# Fitting an antibody to a DUF86 domain

The surface in question belongs to a DUF86 domain-containing protein from Cellulomonadaceae. It is made of helical stretches and a neighbouring loop, with charged and greasy side chains side by side.

Target sequence: MQRDRLFVTGMVDACVRIVHLTDGRDVTELERTPTEREALLWNFTVPGEAANQVSDDLRAAHPDVPWRHATSLRNRIVHGYWAIELDVLVSTARQVVPDMLERLRRAFAALDR

Starting antibody Fv: VH: EVQLVESGGGLVQPGKSLKLSCEASGFLFDYYEMHWVRQAPGRGLESVAYISRRSRTTKYADAVKGRFTVSRDNAKNLLFLQMNILKSEDTAMYYCARLTFNSSYWGQGTMVTVSS VL: DIQMTQSPSSLPASLGDRVTINCQASQDIGSNLNWYQQKPGKAPKLLIYYTSSLADGVPSRFSGSGSGRDSSFTISSLESEDIGSYYCQQLKSLFVTFGPGTKLEIK

This is the structural model for those sequences.
């Protein structure tokens, strides 16, 4: 079974949800919507967990994917979840995650070949 | 490669309208929020309009609110700026831009001149 | 809107000088600040992102620092190709804003 495919699919799905949850929303709006804020926090942890578990062969084959950034994202959230800086999450979701999602989709397409 | 190509600029009289277009290629256009930025001759950069990736949210500079409308057609990879009730102070080079925290891509710009 | 200011507005300098440009935001933007270089007739080029990180292909003589409301940009040893205008930009809000610019000239 291809464990890498499972983990990359999970990363793609989480990034899609992050982009959706923050599309056109700023910190002020998310402060007023705690359910969406909590969903955002959860979806940031999934790519970091999955990035730790993909194979070294996959990492070596796709060095353009930011595997280390995904892990760092998860660590920032887990380390500070009681005092989470929402502005960091929102800016990351709006400005970093789209590029990461494009790179992950390319990696997934290569696995299907 | 990411490319942004603006068009639709020109010389117009005050009070008239003009519609700018920007054609995007080389990236998944509907994954990115987009910006219009202008620069009057000899002046600094000024953000004009923002649009979220699925048009849920738009924002405008105070100087253009109520006169300018940003829109996008994600199926055609097009960004638009409808400029109504043009004033001489709207004279500028208009750039289509994709601005993220770690990258920026700009078109070549299209010049809008508002003069009698 | 988050207002951005820059100082100085014009900066004459000699080749080899250390050059510093300052930027202030009207409210706390954390590290959500970028620096751009613009040559006459060209679109802006990203130099520094997230306050202090070099963009790809940017020489190491460029650097940035700061946090919150106050940031600075430094060229450690000015070269003739560094002539142009420099802008700070906040990206904390949906509607990004630029500083008024600093024109860097050889004296």
């Amino acid at each position: 079974m291809q464990r890498d495919r499972l983990f990359v699919t999970g990363m793609v799905d989480a990034c899609v949800r992050i982009v959706h949850l923050t599309d056109g929303r700023d910190v002020t709006e998310l402060e007023r919507t705690p359910t969406e804020r909590e969903a955002l926090l959860w979806n940031f942890t999934v790519p970091g967990e999955a990035a730790n578990q993909v194979s070294d062969d996959l990492r070596a084959a796709h060095p353009d994917v930011p595997w280390r950034h995904a892990t760092s994202l998860r660590n920032r959230i887990v380390h500070g979840y009681w005092a989470i800086e929402l502005d960091v999450l929102v800016s990351t979701a709006r400005q970093v995650v789209p590029d990461m999602l494009e790179r992950l989709r390319r990696a997934f397409a290569a696995l299907d070949r | 490669e990411v490319q942004l190509v603006e068009s639709g600029g020109g010389l117009v009289q005050p009070g008239k309208s003009l519609k700018l277009s920007c054609e995007a290629s080389g990236f998944l256009f509907d994954y990115y929020e987009m910006h219009w930025v202008r620069q009057a001759p000899g002046r600094g950069l000024e953000s004009v309009a923002y649009i979220s990736r699925r048009s849920r949210t738009t924002k405008y500079a105070d100087a253009v609110k109520g006169r300018f409308t940003v829109s996008r057609d994600n199926a055609k990879n097009l960004l638009f700026l409808q400029m109504n009730i043009l004033k001489s102070e709207d004279t500028a080079m208009y750039y289509c831009a994709r601005l993220t925290f770690n990258s920026s891509y700009w078109g070549q710009g299209t010049m809008v001149t508002v003069s009698s | 809107d988050i207002q951005m200011t820059q100082s100085p507005s014009s900066l004459p300098a000699s080749l080899g000088d250390r050059v510093t440009i300052n930027c202030q935001a009207s409210q706390d933007i954390g590290s959500n600040l970028n620096w751009y270089q613009q040559k006459p007739g060209k679109a802006p080029k990203l130099l520094i992102y997230y306050t202090s990180s070099l963009a790809d292909g940017v020489p190491s003589r460029f650097s940035g620092s700061g946090s919150g409301r106050d940031s600075s940009f430094t060229i450690s040893s000015l070269e003739s190709e560094d002539i142009g205008s420099y802008y700070c930009q906040q990206l904390k809000s949906l509607f990004v804003t630029f500083g008024p610019g600093t024109k860097l000239e050889i004296k």

Numbering runs sequentially along each chain, not by an antibody scheme. Structures and outcomes alike are computed, not measured in an assay. Each mutant is compared with the template, meaning the best design so far. Antibody residues are marked heavy-chain or light-chain, and all others are the target's.

## Light-chain CDR3 and heavy-chain CDR2

Would light-chain K92D be a stronger or a weaker candidate for binding? Weaker, the prediction says. The edit reverses a charge in CDR3, but neither the starting antibody nor the mutant has a reliable placement on the target, so no contact explains the drop.

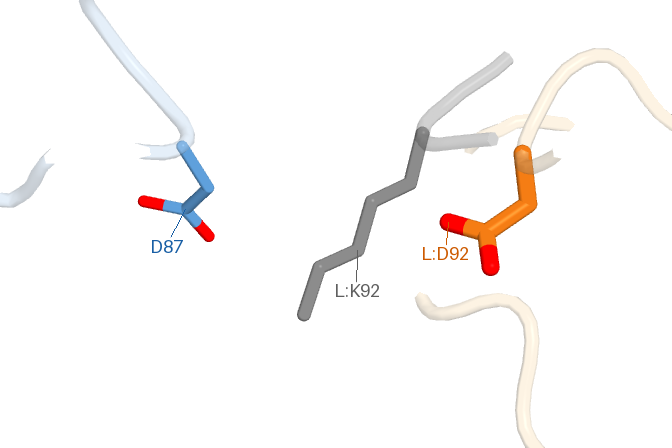
Light-chain K92D with target D87, the old side chain gray, the new one orange and the target's residues blue. The close-ups each come from a single predicted structure, whose polar contacts are dashed; some don't hold up in repeat predictions, and the text doesn't count them.

What is the verdict on heavy-chain S52L: tighter, looser or the same? Looser, as modelled. A small hydroxyl side chain in CDR2 becomes a larger, greasy one, and the docking stays uncertain.

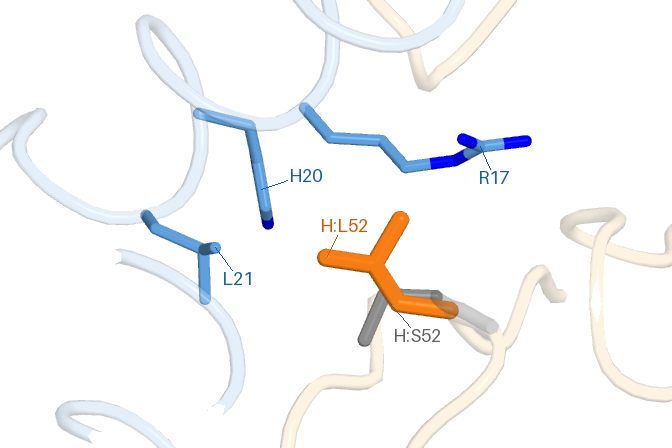
Heavy-chain S52L with target R17, H20 and L21, the old binder laid onto the new pose.

Could heavy-chain Y50W give the antibody a tighter hold? No, a looser hold is predicted. The CDR2 ring grows and loses its hydroxyl, with no dependable pose to show why that matters.

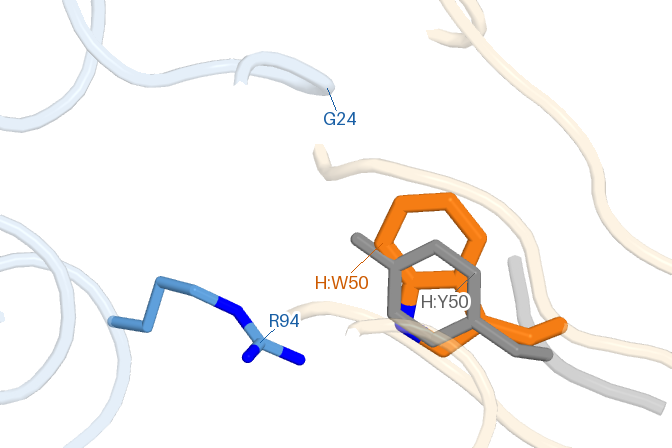
Heavy-chain Y50W with target G24 and R94.

Does light-chain L94A strengthen or weaken the complex? It weakens the computed complex. Alanine offers less surface for packing, though any lost contact is a guess while the pose is unsettled.

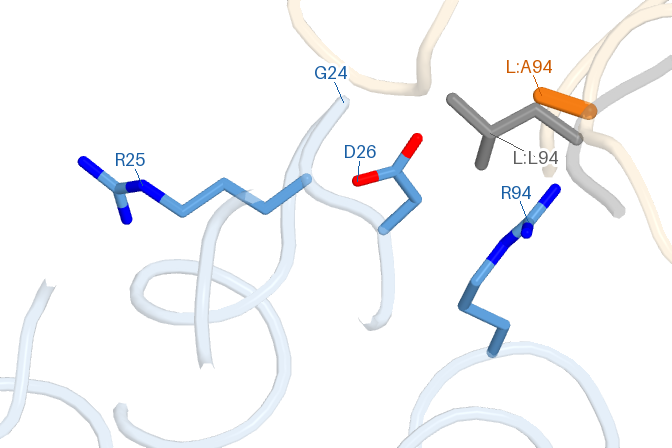
Light-chain L94A with target G24, R25, D26 and R94.

Is heavy-chain T57S a stronger or a weaker candidate? Weaker, by the prediction. It removes only a methyl group from CDR2, and again there are no trustworthy contacts to read. The starting antibody remains the template.

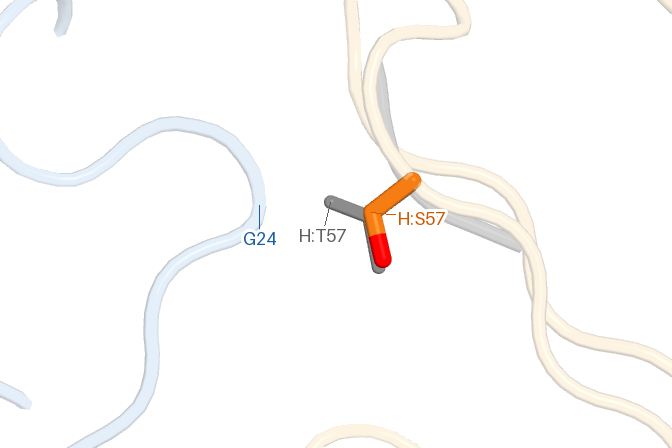
Heavy-chain T57S with target G24.

## Heavy-chain CDR3

Is binding with heavy-chain F101N tighter, looser or the same? Far tighter, in the prediction. A well-defined pose appears, with the asparagine resting against helical Q95 and hydrogen bonding to it through its own backbone. A small polar residue probably lets the loop settle where a phenyl ring does not. This mutant becomes the template.

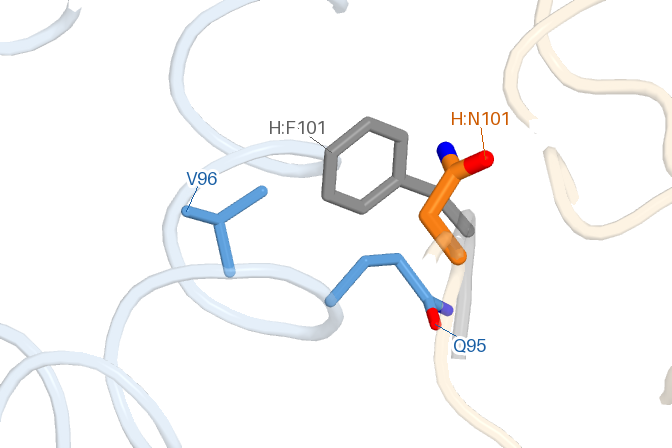
Heavy-chain F101N with target Q95 and V96.

Could heavy-chain T100K tighten the hold? Yes, a tighter hold is expected, and the edit is kept. Threonine only leans on Q95, whereas the long, positive lysine hydrogen bonds to the Q95 backbone and forms a salt bridge with D99, a likely source of the gain. Elsewhere, heavy-chain Y32 shifts its hydrogen bond from the backbone of D99 to the side chain, and light-chain K92 and S93 lose backbone bonds to R94.

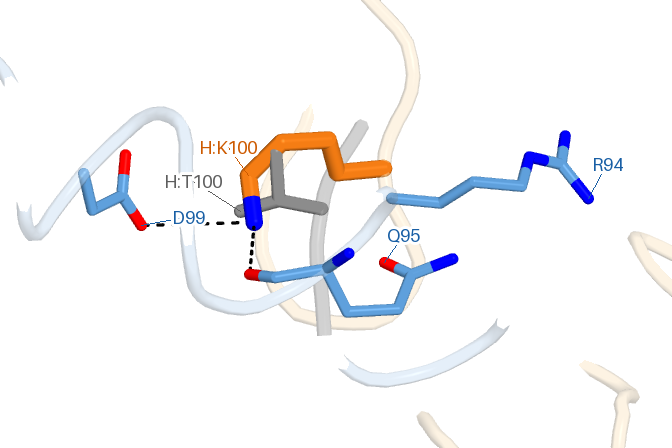
Heavy-chain T100K with target R94, Q95 and D99.

## Light-chain CDR3 and heavy-chain CDR1

Does light-chain L94F strengthen or weaken the complex? It strengthens the modelled complex and joins the template. Leucine touches G24 and R94, and the broader ring extends that contact along the target loop to R25 and D26. Wider coverage plausibly explains the gain, though heavy-chain R54 also picks up a hydrogen bond to H20.

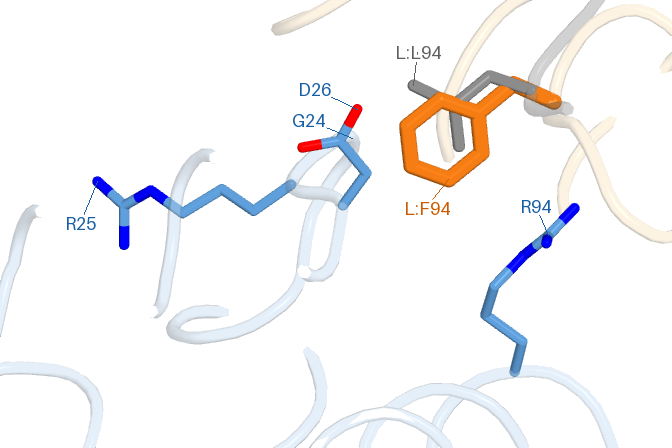
Light-chain L94F with target G24, R25, D26 and R94.

Would heavy-chain Y32R with light-chain F94Y make a stronger or a weaker candidate? A far weaker one is predicted, so neither edit stays. Heavy-chain Y32 lies against P98 and E102 and hydrogen bonds to D99 and E102. Arginine makes salt bridges with those acids but no longer packs against E102. The light-chain tyrosine keeps the phenylalanine's contacts and adds a hydrogen bond to the R25 backbone. Losing the heavy-chain ring may be the cost, but these plausible-looking contacts do not explain so large a fall, and neither edit is tested alone.

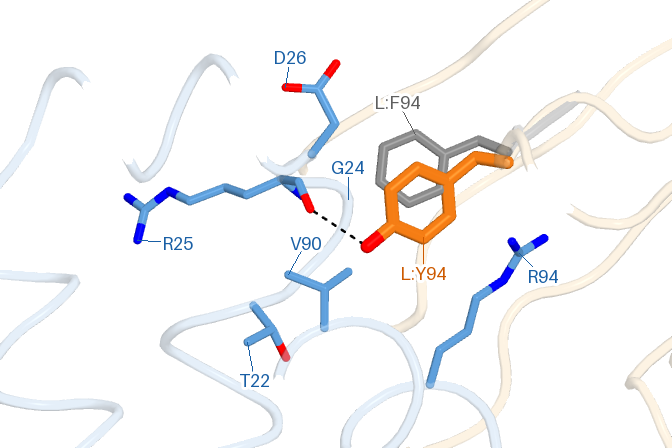
Light-chain F94Y with target T22, G24, R25, D26, V90 and R94.

What about heavy-chain F27Y: tighter, looser or the same? About the same, as computed, so the template stands. Either ring only grazes E102 from CDR1. Heavy-chain R54 loses its contact with H20, which suggests that contact matters little.

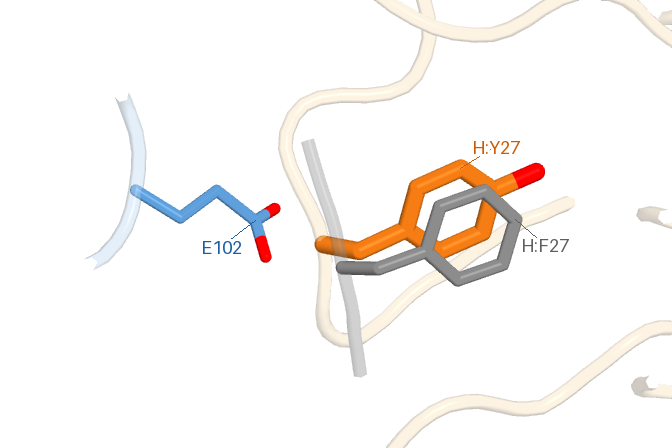
Heavy-chain F27Y with target E102.

Could light-chain L91W give a tighter hold? No, the predicted hold stays similar, and leucine remains. It just brushes R94, while tryptophan settles against Q95. A new contact need not bring a net gain.

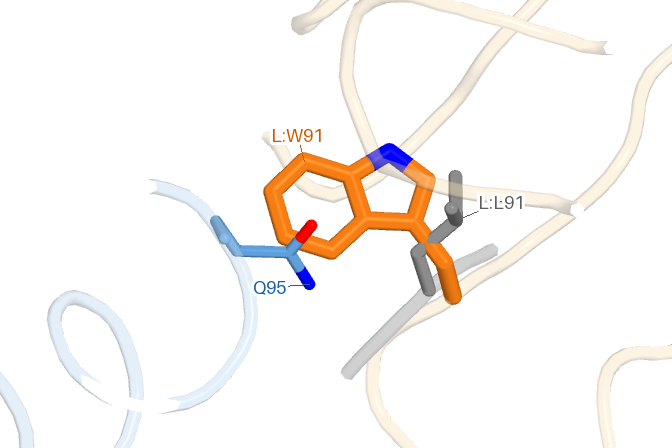
Light-chain L91W with target Q95.

## Across the heavy-chain loops

Do heavy-chain R54K and K100H together strengthen or weaken the complex? They weaken it in the model, and both are dropped. In CDR2, lysine keeps the arginine's contacts with D23 but not with H20. In CDR3, histidine touches Q95 and bonds to the R94 backbone, giving up the bond to the Q95 backbone and the salt bridge to D99. Heavy-chain Y32 also loses its bond to D99. Since histidine is shorter and mostly uncharged, the loosened grip on D99 is the likelier cause, though the pairing leaves this unproven.

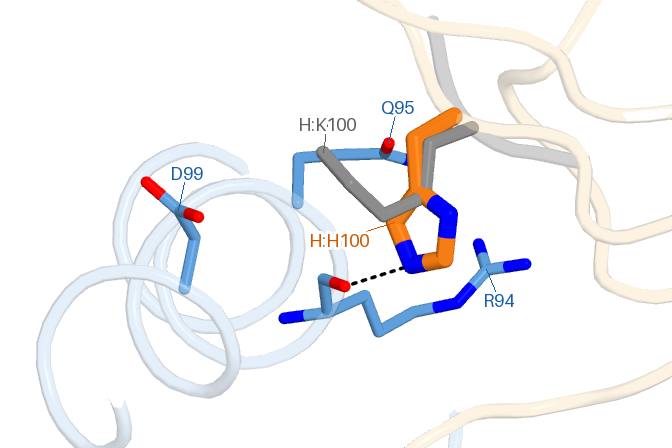
Heavy-chain K100H with target R94, Q95 and D99.

Would heavy-chain R53P with T57A be a stronger or a weaker candidate? Stronger, the prediction says, and both CDR2 edits enter the template. Proline keeps the arginine's packing on V19 but sheds its hydrogen bonds to D23 and the A93 backbone. Alanine still sits against G24, without threonine's bond to that backbone. Meanwhile heavy-chain L28 gains contact with L101, and light-chain S93 regains its backbone bond to R94. A stiffer, trimmer loop may seat the antibody better, but neither edit can claim the credit alone.

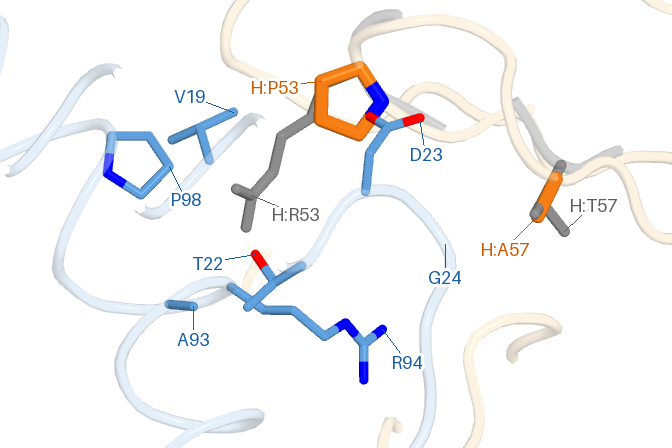
Heavy-chain R53P and T57A with target V19, T22, D23, G24, A93, R94 and P98.

Is binding with heavy-chain Y31F tighter, looser or the same? Much the same, by the prediction, and tyrosine stays. Both CDR1 rings cover the greasy patch of V16, V19 and L101, so the hydroxyl seems dispensable. Heavy-chain Y32 loses its bond to E102 without evident cost.

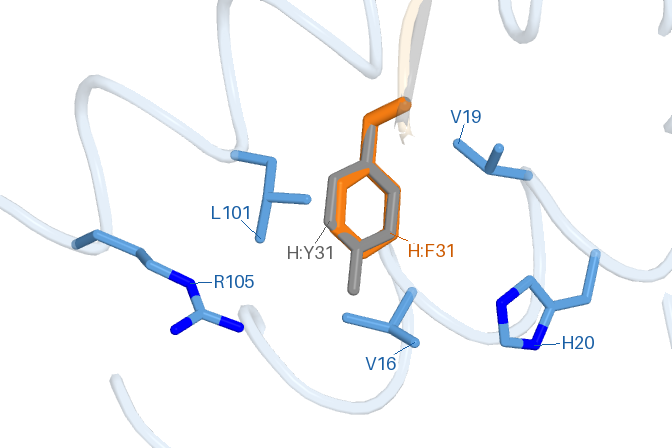
Heavy-chain Y31F with target V16, V19, H20, L101 and R105.

Could heavy-chain N101T tighten the hold? No, a similar hold is expected, and the template is unchanged. Threonine preserves the packing and backbone bond to Q95 and adds a side-chain hydrogen bond. The position seems to need a compact polar residue more than asparagine in particular.

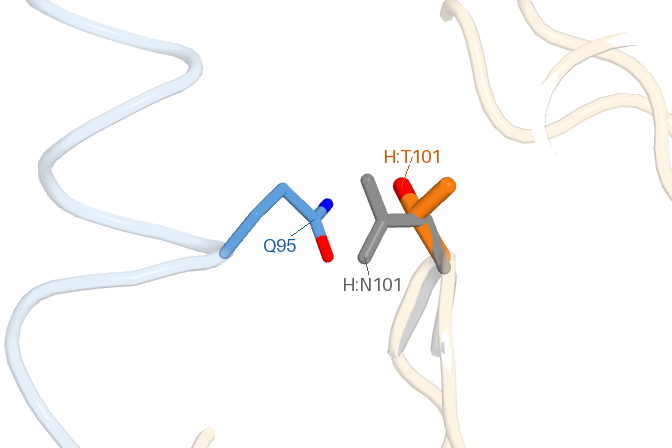
Heavy-chain N101T with target Q95.

Do heavy-chain R54K and A57H strengthen or weaken the complex? Neither, as modelled, and they are not kept. Lysine meets D23 just as arginine does, and histidine takes alanine's place against G24. The bond to D23 comes from the antibody's backbone, which may explain the tolerance. The result also adds to the suspicion that heavy-chain K100H caused the earlier loss.

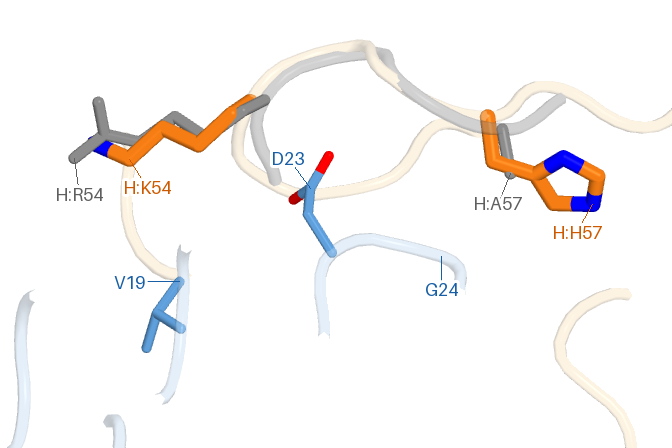
Heavy-chain R54K and A57H with target V19, D23 and G24.

## The CDR3 loops

Would heavy-chain N102K be a stronger or a weaker candidate? Neither; it is predicted to be equivalent and is set aside. Asparagine only skims D99, and lysine finds no lasting partner. A positive charge near an acid does not guarantee a salt bridge.

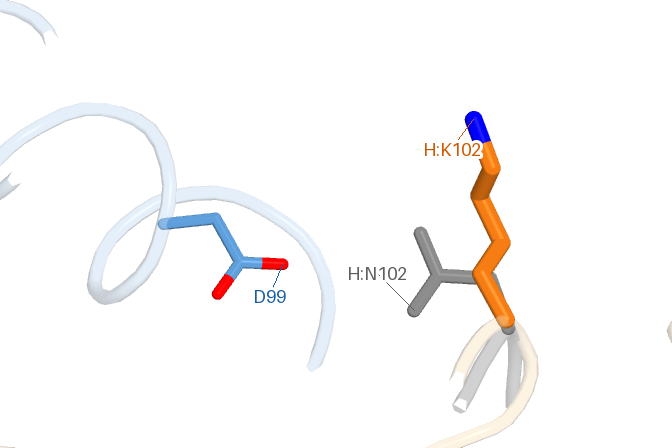
Heavy-chain N102K with target D99.

And the verdict on light-chain S93F: tighter, looser or the same? The same, as computed, so serine stays. Both residues bond to R94 through their backbone, and the ring adds no contact.

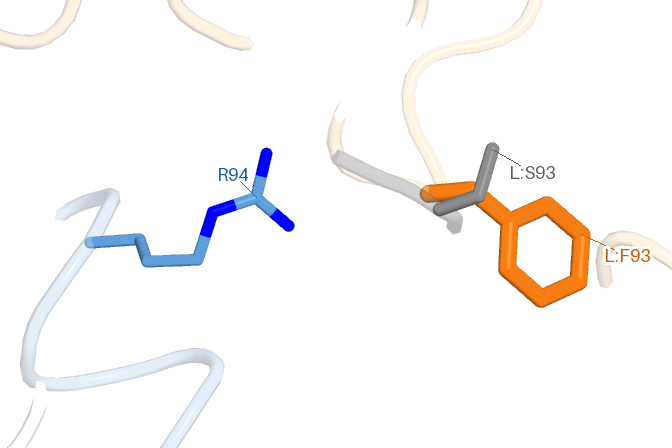
Light-chain S93F with target R94.

## What this surface asks of a binder

The best design carries heavy-chain R53P, T57A, K at position 100 in place of T, and F101N, together with light-chain L94F. It has a confidently modelled interface and is predicted to bind far better than the starting antibody.

Its sequence: VH: EVQLVESGGGLVQPGKSLKLSCEASGFLFDYYEMHWVRQAPGRGLESVAYISPRSRATKYADAVKGRFTVSRDNAKNLLFLQMNILKSEDTAMYYCARLKNNSSYWGQGTMVTVSS VL: DIQMTQSPSSLPASLGDRVTINCQASQDIGSNLNWYQQKPGKAPKLLIYYTSSLADGVPSRFSGSGSGRDSSFTISSLESEDIGSYYCQQLKSFFVTFGPGTKLEIK

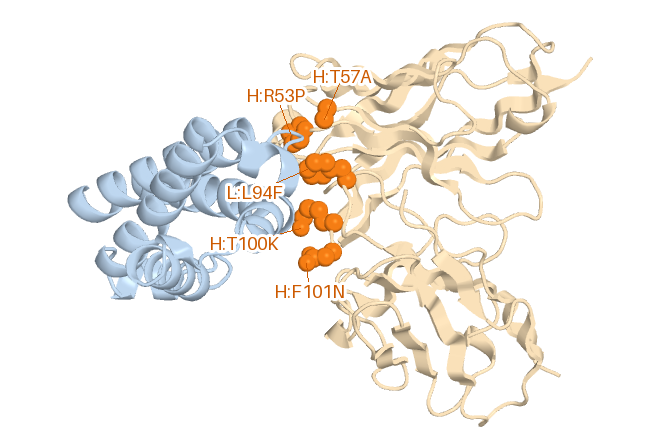
The whole final complex, with the target pale blue, the antibody pale orange and the side chains that differ from the start as orange spheres.

Along the helix bearing Q95 and D99, the predictions favor a compact polar residue, asparagine or threonine, at heavy-chain 101 and a lysine at heavy-chain 100 that reaches the acid. Heavy-chain Y32 lies across P98 and E102, while an aromatic ring at heavy-chain 31, helped by heavy-chain L28, covers the greasy patch of V16, V19 and L101.

At the target loop, they favor phenylalanine at light-chain 94, spanning G24 to D26 and R94. Heavy-chain E33 pairs with R94, and heavy-chain S52 and the CDR2 backbone hydrogen bond to D23. Proline at heavy-chain 53 and alanine at heavy-chain 57 are favored as a pair.

The predictions argue against phenylalanine at heavy-chain 101, against combining heavy-chain Y32R with light-chain F94Y, and probably against histidine at heavy-chain 100. Shrinking light-chain 94 or enlarging heavy-chain 50 or 52 also fares poorly, though only where the pose is uncertain. Little is expected from extra bulk or charge at the fringe, or where the backbone makes the contact.